The target is a cell wall hydrolase from Clostridium estertheticum, or possibly one domain of it. The site is a patch of loops, helix and strand, where exposed hydrophobic side chains lie among polar and charged ones. The binder is a nanobody, numbered sequentially along its chain rather than by an antibody scheme. All structures and binding outcomes here are computed, not measured.

Target sequence: MNLLARLITAEAGGESYIAQVAVGAVVMNRVKSSSFPNSISAVINQKYNGSYQFTCVQNGNIKRPAPASDVKAALAAINGTNPIKNALFFNNGVKKSGSIKIGNMIFM

Starting nanobody: EVQLVESGGGQVETGGSLRLSCQASGSLSSLDVVAWFRQRPGKEREFVATIIIESGDTTYGSSVKGRFTISRDNAKSTVYLQMNSLKPEDTAVYYCYASWGSRDSWGQGTQVTVSS

The two are predicted to dock like this:
């Protein structure tokens, strides 16, 4: 089961390949951080105050199948491809100082 | 829509150096990311290096860190990959990649061959 690939599809399915890799890299950065769970599944399914950290888990969009390109993006992120340094969060908001913008996504 | 043309590939001996160029059809300032990937014989395409155009921040694959350097020249709309201390395992087709907004583009690739 390609859980990370399905997360990437749900969060960045309409974005460039490198933005899709970047979403995967956020998950991998969290796995490495002592402030987060230490497995991909635990990070993706993490709750805070009773709510899932990723909306696509909460609303079920993570169940949608991932295309081959997002499977490749997930594998790239697992294998260490990281265009966003130590970023631990992303959204579609306005760029802030110190954040990295890739297409419509902001990484911080 | 953005066209990417790689050049600078060729044959070089182990320990040697090459500089690859990737010329974009428009201004680099219109791009978000430029990256180099490579495909070694019989392998999947793998990440080599990125540069975030706005900030100049760079990242590298673990197998090339310390040996390869990505850079750019905005006046020439060109991104470079300086490859030093080349090894036979660096033999691959090297691809330029660029993204802007939700779109992206790949170059045609340039062959690099490192002989022992």
């Amino acid at each position: 089961m390609n859980l990370l690939a399905r997360l990437i599809t749900a969060e960045a399915g309409g974005e460039s390949y490198i933005a899709q890799v970047a979403v995967g890299a956020v998950v991998m950065n969290r796995v490495k951080s002592s402030s987060f769970p230490n497995s991909i599944s635990a990070v993706i399914n993490q709750k805070y105050n009773g709510s899932y950290q990723f909306t696509c888990v909460q609303n079920g969009n993570i169940k949608r199948p991932a295309p081959a390109s997002d499977v490749k993006a997930a594998l790239a992120a697992i294998n260490g491809t990281n265009p966003i340094k130590n970023a631990l969060f992303f959204n579609n908001g306005v760029k802030k100082s110190g954040s990295i913008k890739i297409g419509n996504m902001i990484f911080m | 829509e953005v066209q990417l043309v790689e050049s600078g590939g060729g044959q070089v001996e182990t320990g040697g150096s090459l500089r690859l160029s990737c010329q974009a059809s428009g201004s680099l300032s219109s791009l978000d990311v430029v990256a180099w990937f490579r495909q070694r014989p019989g392998k999947e395409r793998e990440f080599v290096a990125t540069i975030i155009i706005e900030s100049g921040d760079t990242t590298y694959g673990s197998s090339v860190k310390g040996r390869f350097t990505i850079s750019r020249d905005n006046a020439k709309s060109t991104v470079y990959l300086q490859m030093n201390s080349l090894k036979p395992e660096d033999t691959a087709v090297y691809y330029c990649y660029a993204s802007w907004g939700s779109r992206d583009s790949w170059g045609q690739g340039t062959q690099v061959t490192v002989s022992s």

Each variant is made from the incumbent, the best design so far, and compared with it. Mutations are always in the binder, and target residues are marked as such.

Q: Suppose we introduce Asp32 to Gly, Asp57 to Glu and Gly101 to Lys. What happens to binding?

A: Predicted binding drops sharply, and no reliable pose emerges. In the incumbent, Asp32 in CDR1 hydrogen-bonds to the backbone of target Gly103, and Asp57 in CDR2 forms a salt bridge with target Lys85. Glycine removes a polar side chain and glutamate lengthens one, so both contacts may suffer.

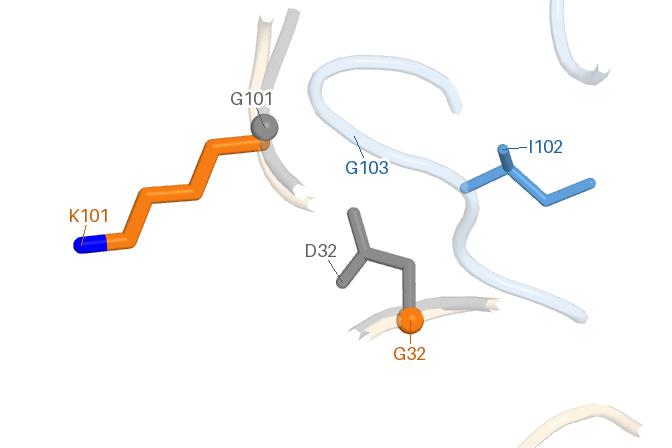
Gly101 to Lys and Asp32 to Gly, overlaid on the incumbent's pose by target Ile102 and Gly103, with old side chains gray, new ones orange and target residues blue. Each close-up shows one of several predicted models, with close polar atoms joined by dashes; only those that persist from model to model count as bonds in the text.

Q: We need a binder at least as good as the incumbent. Do Trp100 to Glu, Arg103 to Thr and Asp104 to Glu clear that bar?

A: No, the prediction falls far short, with no dependable placement. Of these CDR3 residues, only Asp104 is well engaged, resting against target Ser16 and hydrogen-bonding to the backbone of target Tyr17. Glutamate may overreach, though the added negative charge could also matter.

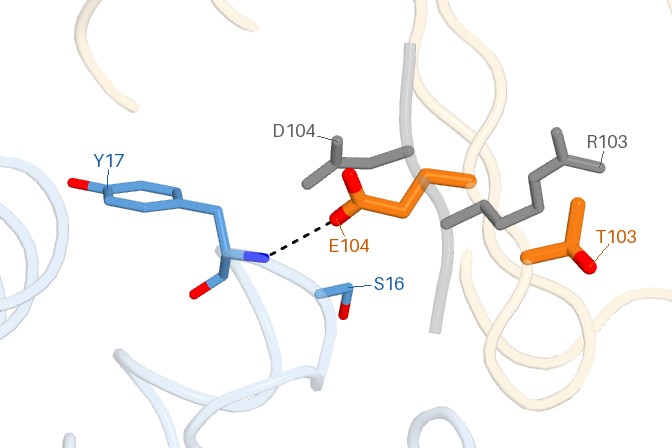
Asp104 to Glu and Arg103 to Thr beside target Ser16 and Tyr17.

Q: With Asp32 to Ile, Ser99 to His and Gly101 to Tyr, would the binder hold on more firmly?

A: No, far less firmly by prediction, and its position becomes uncertain. Isoleucine's side chain cannot hydrogen-bond to target Gly103. Ser99 and Gly101 only skim the target, and rings may be too bulky there.

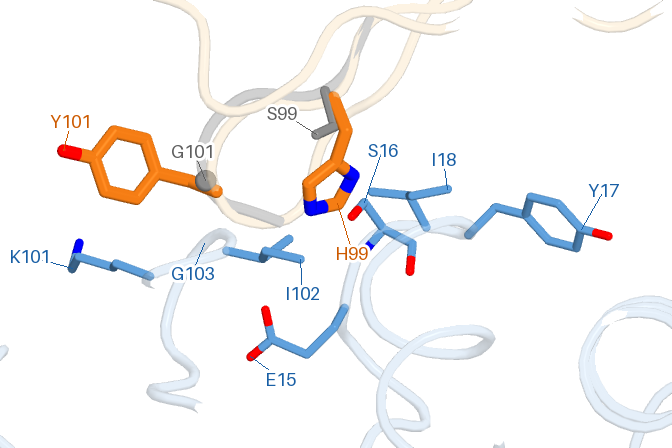
Gly101 to Tyr and Ser99 to His, overlaid on the incumbent's pose by target Glu15 through Ile18 and Lys101 through Gly103.

Q: Might Tyr97 to Ile be expected to bind more poorly?

A: Yes, much poorer binding is expected, and this mutation alone leaves no trustworthy pose. Tyr97 in CDR3 lies against target Tyr17 and Ile18 and hydrogen-bonds to their backbone. Isoleucine is hydrophobic but lacks the ring and hydroxyl, suggesting that greasiness is not enough.

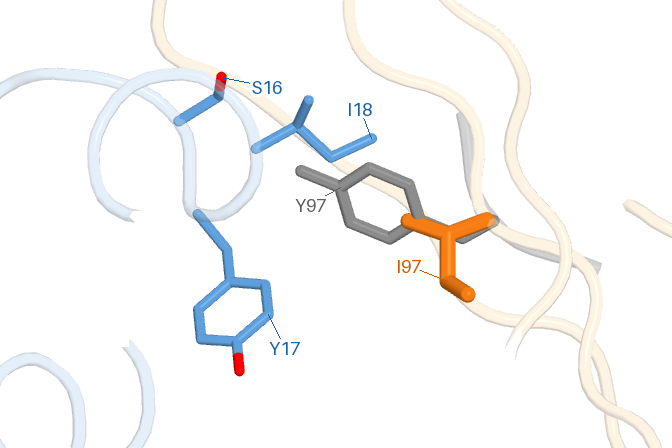
Tyr97 to Ile beside target Ser16, Tyr17 and Ile18.

Q: True or false: Thr59 to Ser, Ser99 to Thr, Arg103 to Pro and Asp104 to Gly would outperform the incumbent.

A: False, the variant is predicted to do far worse, without a settled pose. Thr59 in CDR2 hydrogen-bonds to the backbone of target Asn82 and leans on target Pro83. Serine trims that side chain, glycine removes Asp104's, and proline may reshape CDR3. The effects cannot be separated.

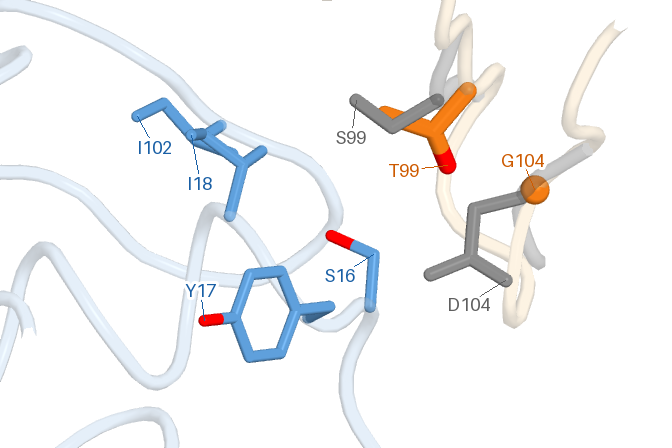
Ser99 to Thr and Asp104 to Gly, overlaid on the incumbent's pose by target Ser16, Tyr17, Ile18 and Ile102.

Q: What happens with Ile52 to Ser, Gly101 to Thr, Ser102 to Arg and Asp104 to Phe?

A: Computed binding decreases steeply, and the complex cannot be placed reliably. Serine probably gives up Ile52's hydrophobic contact with target Ile100, while arginine and phenylalanine may crowd the target loop around Ser16.

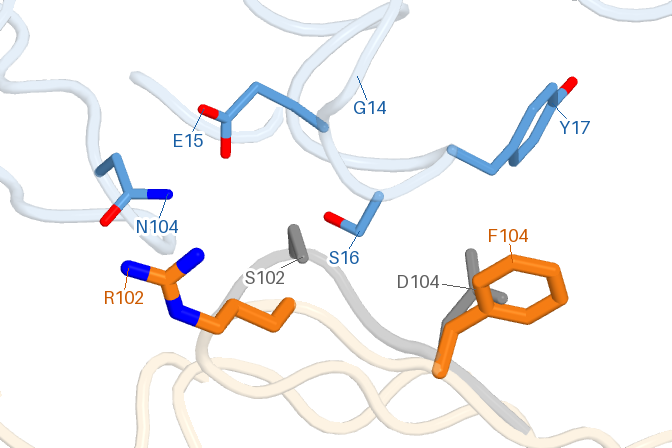
Ser102 to Arg and Asp104 to Phe, overlaid on the incumbent's pose by target Gly14 through Tyr17 and Asn104.

Q: Do Ile52 to Arg, Glu54 to Arg and Tyr97 to His at least match the incumbent?

A: No, predicted binding is far weaker, with no clear docking position. Ile52 meets target Ile100 and Glu54 meets target Lys95, so arginines seem ill suited to both neighbors. Histidine may be too short for Tyr97's hydrogen bonds.

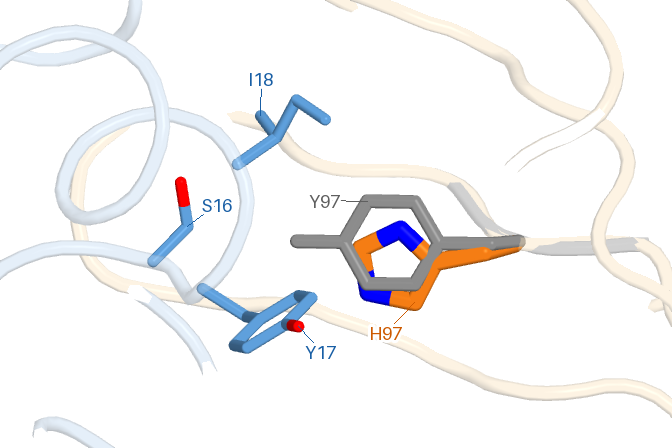
Tyr97 to His, overlaid on the incumbent's pose by target Ser16, Tyr17 and Ile18.

Q: Would Asp32 to Ala, Tyr97 to Trp, Ser99 to Arg and Asp104 to Gly give a firmer hold?

A: No, the modelled hold is much looser and the pose unresolved. Asp32, Tyr97 and Asp104 all hydrogen-bond to the target's backbone, and replacing them together plausibly removes anchors across the site.

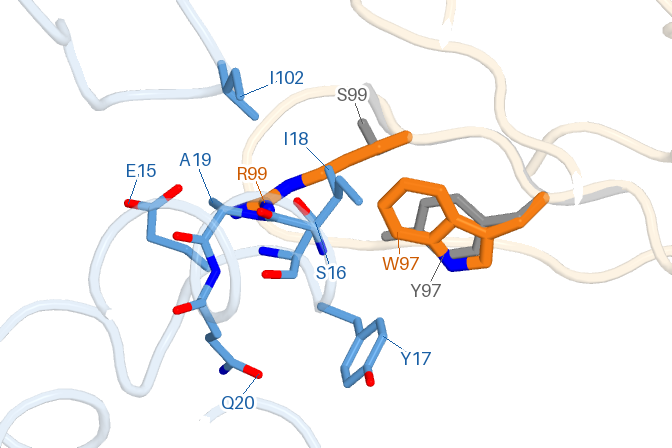
Tyr97 to Trp and Ser99 to Arg, overlaid on the incumbent's pose by target Glu15 through Gln20 and Ile102.

Q: Should we expect poorer binding from Gly101 to Asn?

A: No, it is predicted to bind better, and it becomes the incumbent. Asn101 itself only brushes target Glu15, Gly103 and Asn104. However, neighboring Ser102 gains hydrogen bonds to target Glu15 and Asn104, and Asp32 settles against target Ile102, while Thr59 loses its bond to target Asn82. Replacing flexible glycine may help position CDR3.

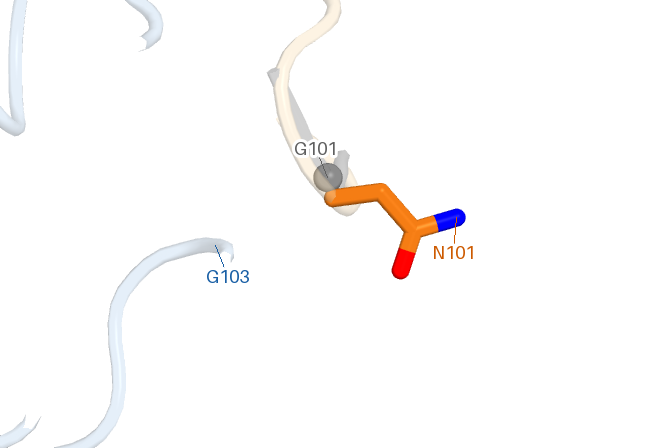
Gly101 to Asn beside target Gly103.

Q: True or false: Thr59 to Ile would beat the incumbent.

A: False, its predicted binding is weaker. Thr59 now only grazes target Asn82 and Pro83, whereas isoleucine fits against target Pro83, Ile84 and Lys85. Yet Asp32 loses its contact with target Ile102, so a local gain may carry a distant cost.

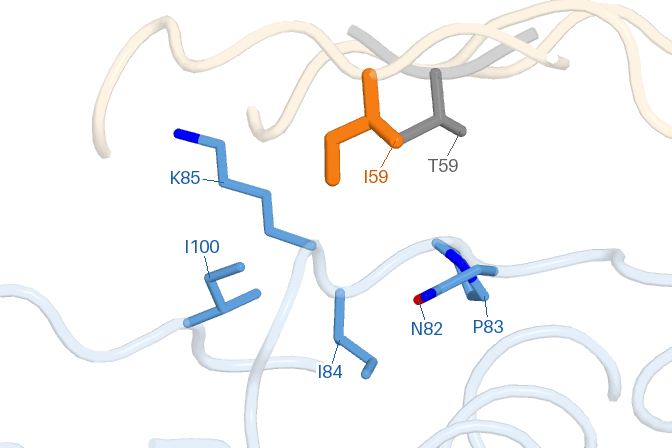
Thr59 to Ile beside target Asn82 through Lys85 and Ile100.

Q: How does binding respond to Thr50 to Val?

A: Predicted binding decreases. Thr50 in CDR2 lightly touches target Ile18 and Pro83, and valine, which swaps the hydroxyl for a methyl, sits more closely against that proline. The contacts do not explain the decline.

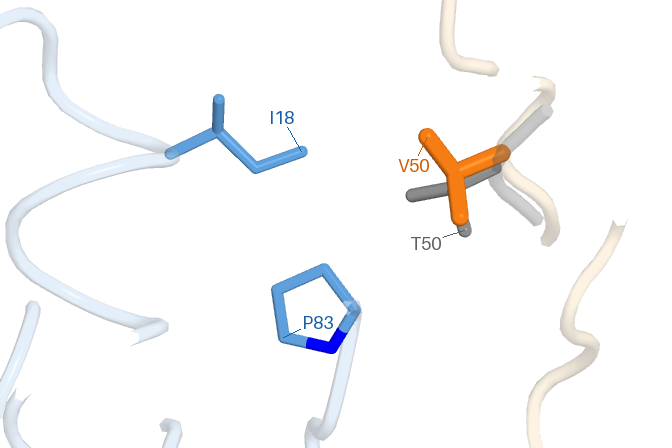
Thr50 to Val beside target Ile18 and Pro83.

Q: Do Asp32 to Ser, Val33 to Pro, Tyr97 to Ala and Ser99 to Asn measure up to the incumbent?

A: No, they fall well short in the prediction, yielding no credible pose. Val33 and Tyr97 both cover target Ile18. Alanine strips away the tyrosine's ring and hydroxyl, and proline may distort CDR1.

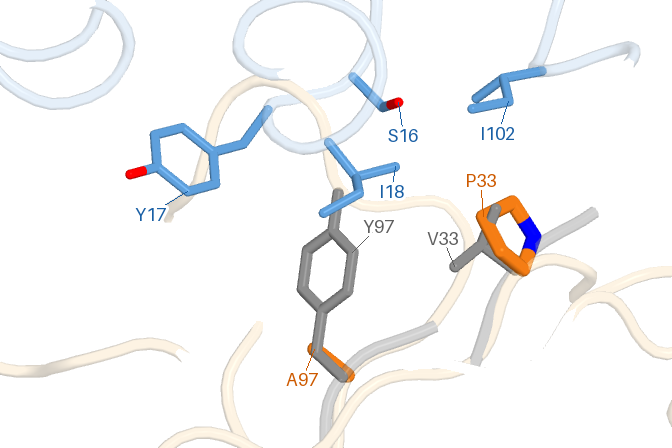
Tyr97 to Ala and Val33 to Pro, overlaid on the incumbent's pose by target Ser16, Tyr17, Ile18 and Ile102.

Q: Would Thr50 to Val, Ile52 to Tyr, Thr59 to Ile and Asn101 to Glu tighten the grip?

A: Yes, the predicted grip is firmer, and all four carry forward. Where Ile52 met only target Ile100, Tyr52 also reaches target Ile102 and hydrogen-bonds to the backbone of target Pro83. Val50 now rests on target Ile18, Ile59 covers target Pro83 through Lys85, and Glu101 stays peripheral. Asp32 and Val33 lose their packing against target Ile102, as does Glu54 against target Lys95.

Val50 and Ile59 each hurt alone, so context matters. Tyrosine may complete a hydrophobic patch with them, but no variant isolates its contribution.

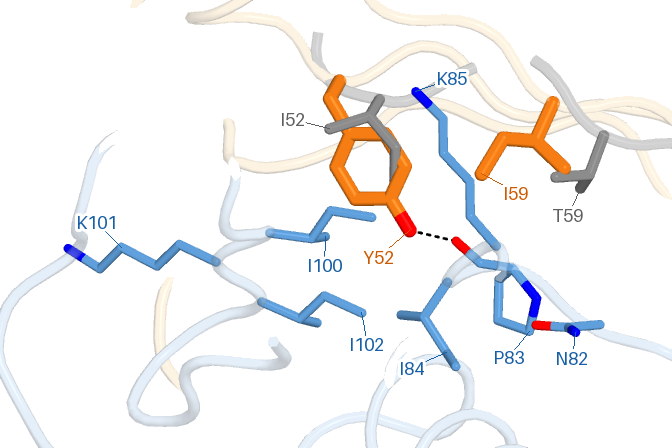
Ile52 to Tyr and Thr59 to Ile beside target Asn82 through Lys85 and Ile100 through Ile102.

Q: Might Val33 to Ala, Thr58 to Glu and Ser99 to Ala bind more poorly?

A: No, better binding is expected, and this becomes the incumbent. Ala33 gives up valine's contact with target Ile18, position 58 makes no lasting contact either way, and Ala99 only skims target Ser16 and Ile18. Elsewhere, framework Phe47 gains packing against target Pro83, and Asp57 against target Lys85. Perhaps the smaller side chains let the binder seat differently.

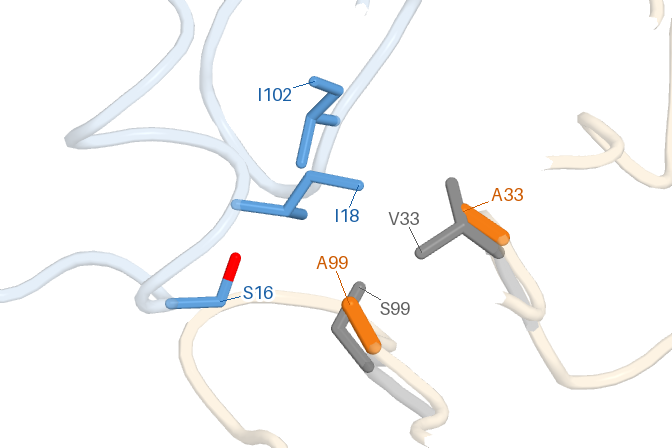
Ser99 to Ala and Val33 to Ala beside target Ser16, Ile18 and Ile102.

Q: True or false: Val50 to Asn, Tyr52 to Leu, Tyr97 to Phe and Asp104 to Thr would do better than the incumbent.

A: False, the prediction is far worse and the pose indeterminate. Both tyrosine hydroxyls disappear, presumably along with their bonds to the target's backbone. Polar asparagine faces target Ile18, and Asp104's carboxylate is gone too.

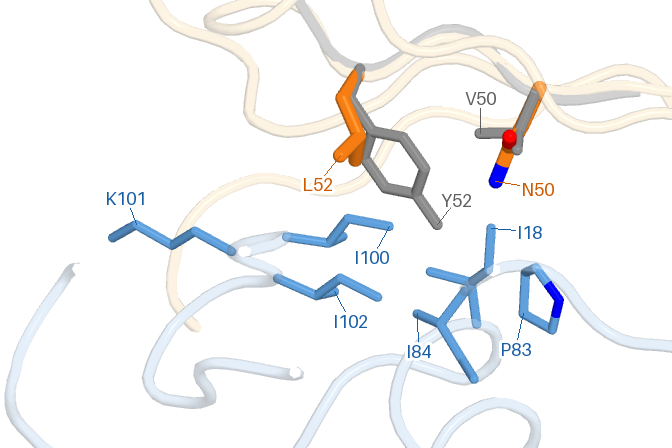
Tyr52 to Leu and Val50 to Asn, overlaid on the incumbent's pose by target Ile18, Pro83, Ile84 and Ile100 through Ile102.

Q: Where does binding go with Asp32 to Ser, Glu54 to Leu, Arg103 to Ile and Asp104 to Asn?

A: It is predicted to plunge, with no convincing pose. Asp32 by now forms a salt bridge with target Lys101, which serine cannot keep. Asparagine preserves Asp104's size but not its charge. These seem likelier causes than changes to the lightly engaged Glu54 and Arg103.

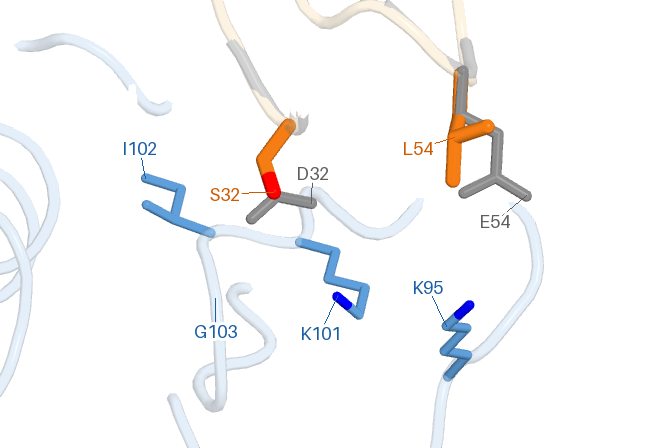
Asp32 to Ser and Glu54 to Leu, overlaid on the incumbent's pose by target Lys95 and Lys101 through Gly103.

Q: Are Val50 to Ile, Glu54 to Asn, Asp57 to Tyr and Ala99 to Gly at least the incumbent's equal?

A: No, predicted binding is far poorer, although a pose is retained. Tyr57 lies against target Lys85 and Ile100 but forfeits the salt bridge, a plausible cost. Ile50 still meets target Ile18, while Asn54 and Gly99 drift out of contact. Framework Phe37 gains target Ile18, and Phe47 loses target Pro83.

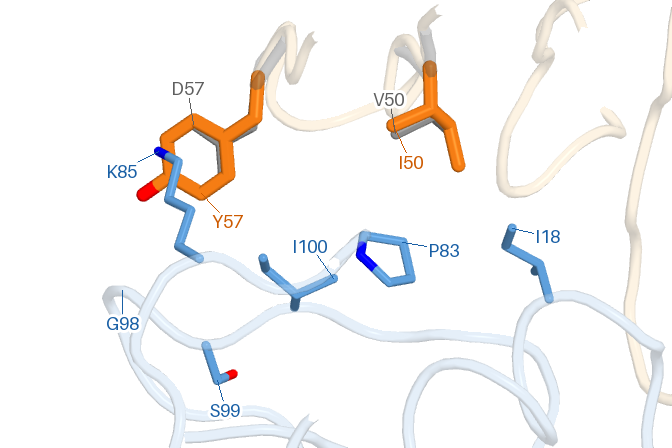
Asp57 to Tyr and Val50 to Ile beside target Ile18, Pro83, Lys85 and Gly98 through Ile100.

Q: Would Tyr97 to Trp give a firmer hold?

A: No, the computed hold is far weaker, and no reliable placement remains. Tryptophan is aromatic and can donate a hydrogen bond, but its shape differs. With isoleucine also failing alone, target Tyr17 and Ile18 appear to need tyrosine's particular pairing of ring and hydroxyl.

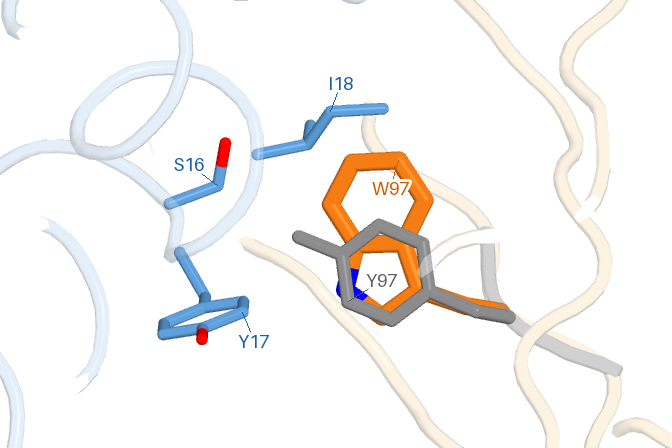
Tyr97 to Trp beside target Ser16, Tyr17 and Ile18.

The best design overall carries Val33 to Ala, Thr50 to Val, Ile52 to Tyr, Thr58 to Glu, Thr59 to Ile, Ser99 to Ala and Gly101 to Glu. It is predicted to bind far better than the start, with a confidently modelled interface.

Final nanobody: EVQLVESGGGQVETGGSLRLSCQASGSLSSLDAVAWFRQRPGKEREFVAVIYIESGDEIYGSSVKGRFTISRDNAKSTVYLQMNSLKPEDTAVYYCYAAWESRDSWGQGTQVTVSS

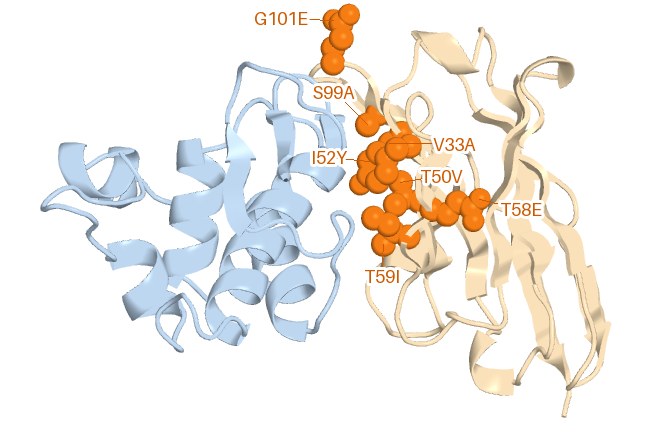
The whole final complex, with the target pale blue, the binder pale orange and side chains that differ from the start as orange spheres.

What does this target want from a binder? The predictions most clearly favor Tyr97 against target Tyr17 and Ile18. They also favor aspartates at 32, for target Lys101 and Gly103, at 57, for target Lys85, and at 104, for the backbone of target Tyr17, though none was changed alone. Ser102 supplies hydrogen bonds to target Glu15 and Asn104.

The target's hydrophobic surface, from Ile18 across Pro83 and Ile84 to Ile100 and Ile102, appears to suit Val50, Tyr52 and Ile59 as a group, with framework Phe37 and Phe47 covering target Tyr17, Thr81 and Pro83. The favored design has alanines at 33 and 99 and a polar residue at 101. The predictions argue against replacing Tyr97, removing the aspartates, adding bulk at 99, or assuming that extra hydrophobic contact alone will help.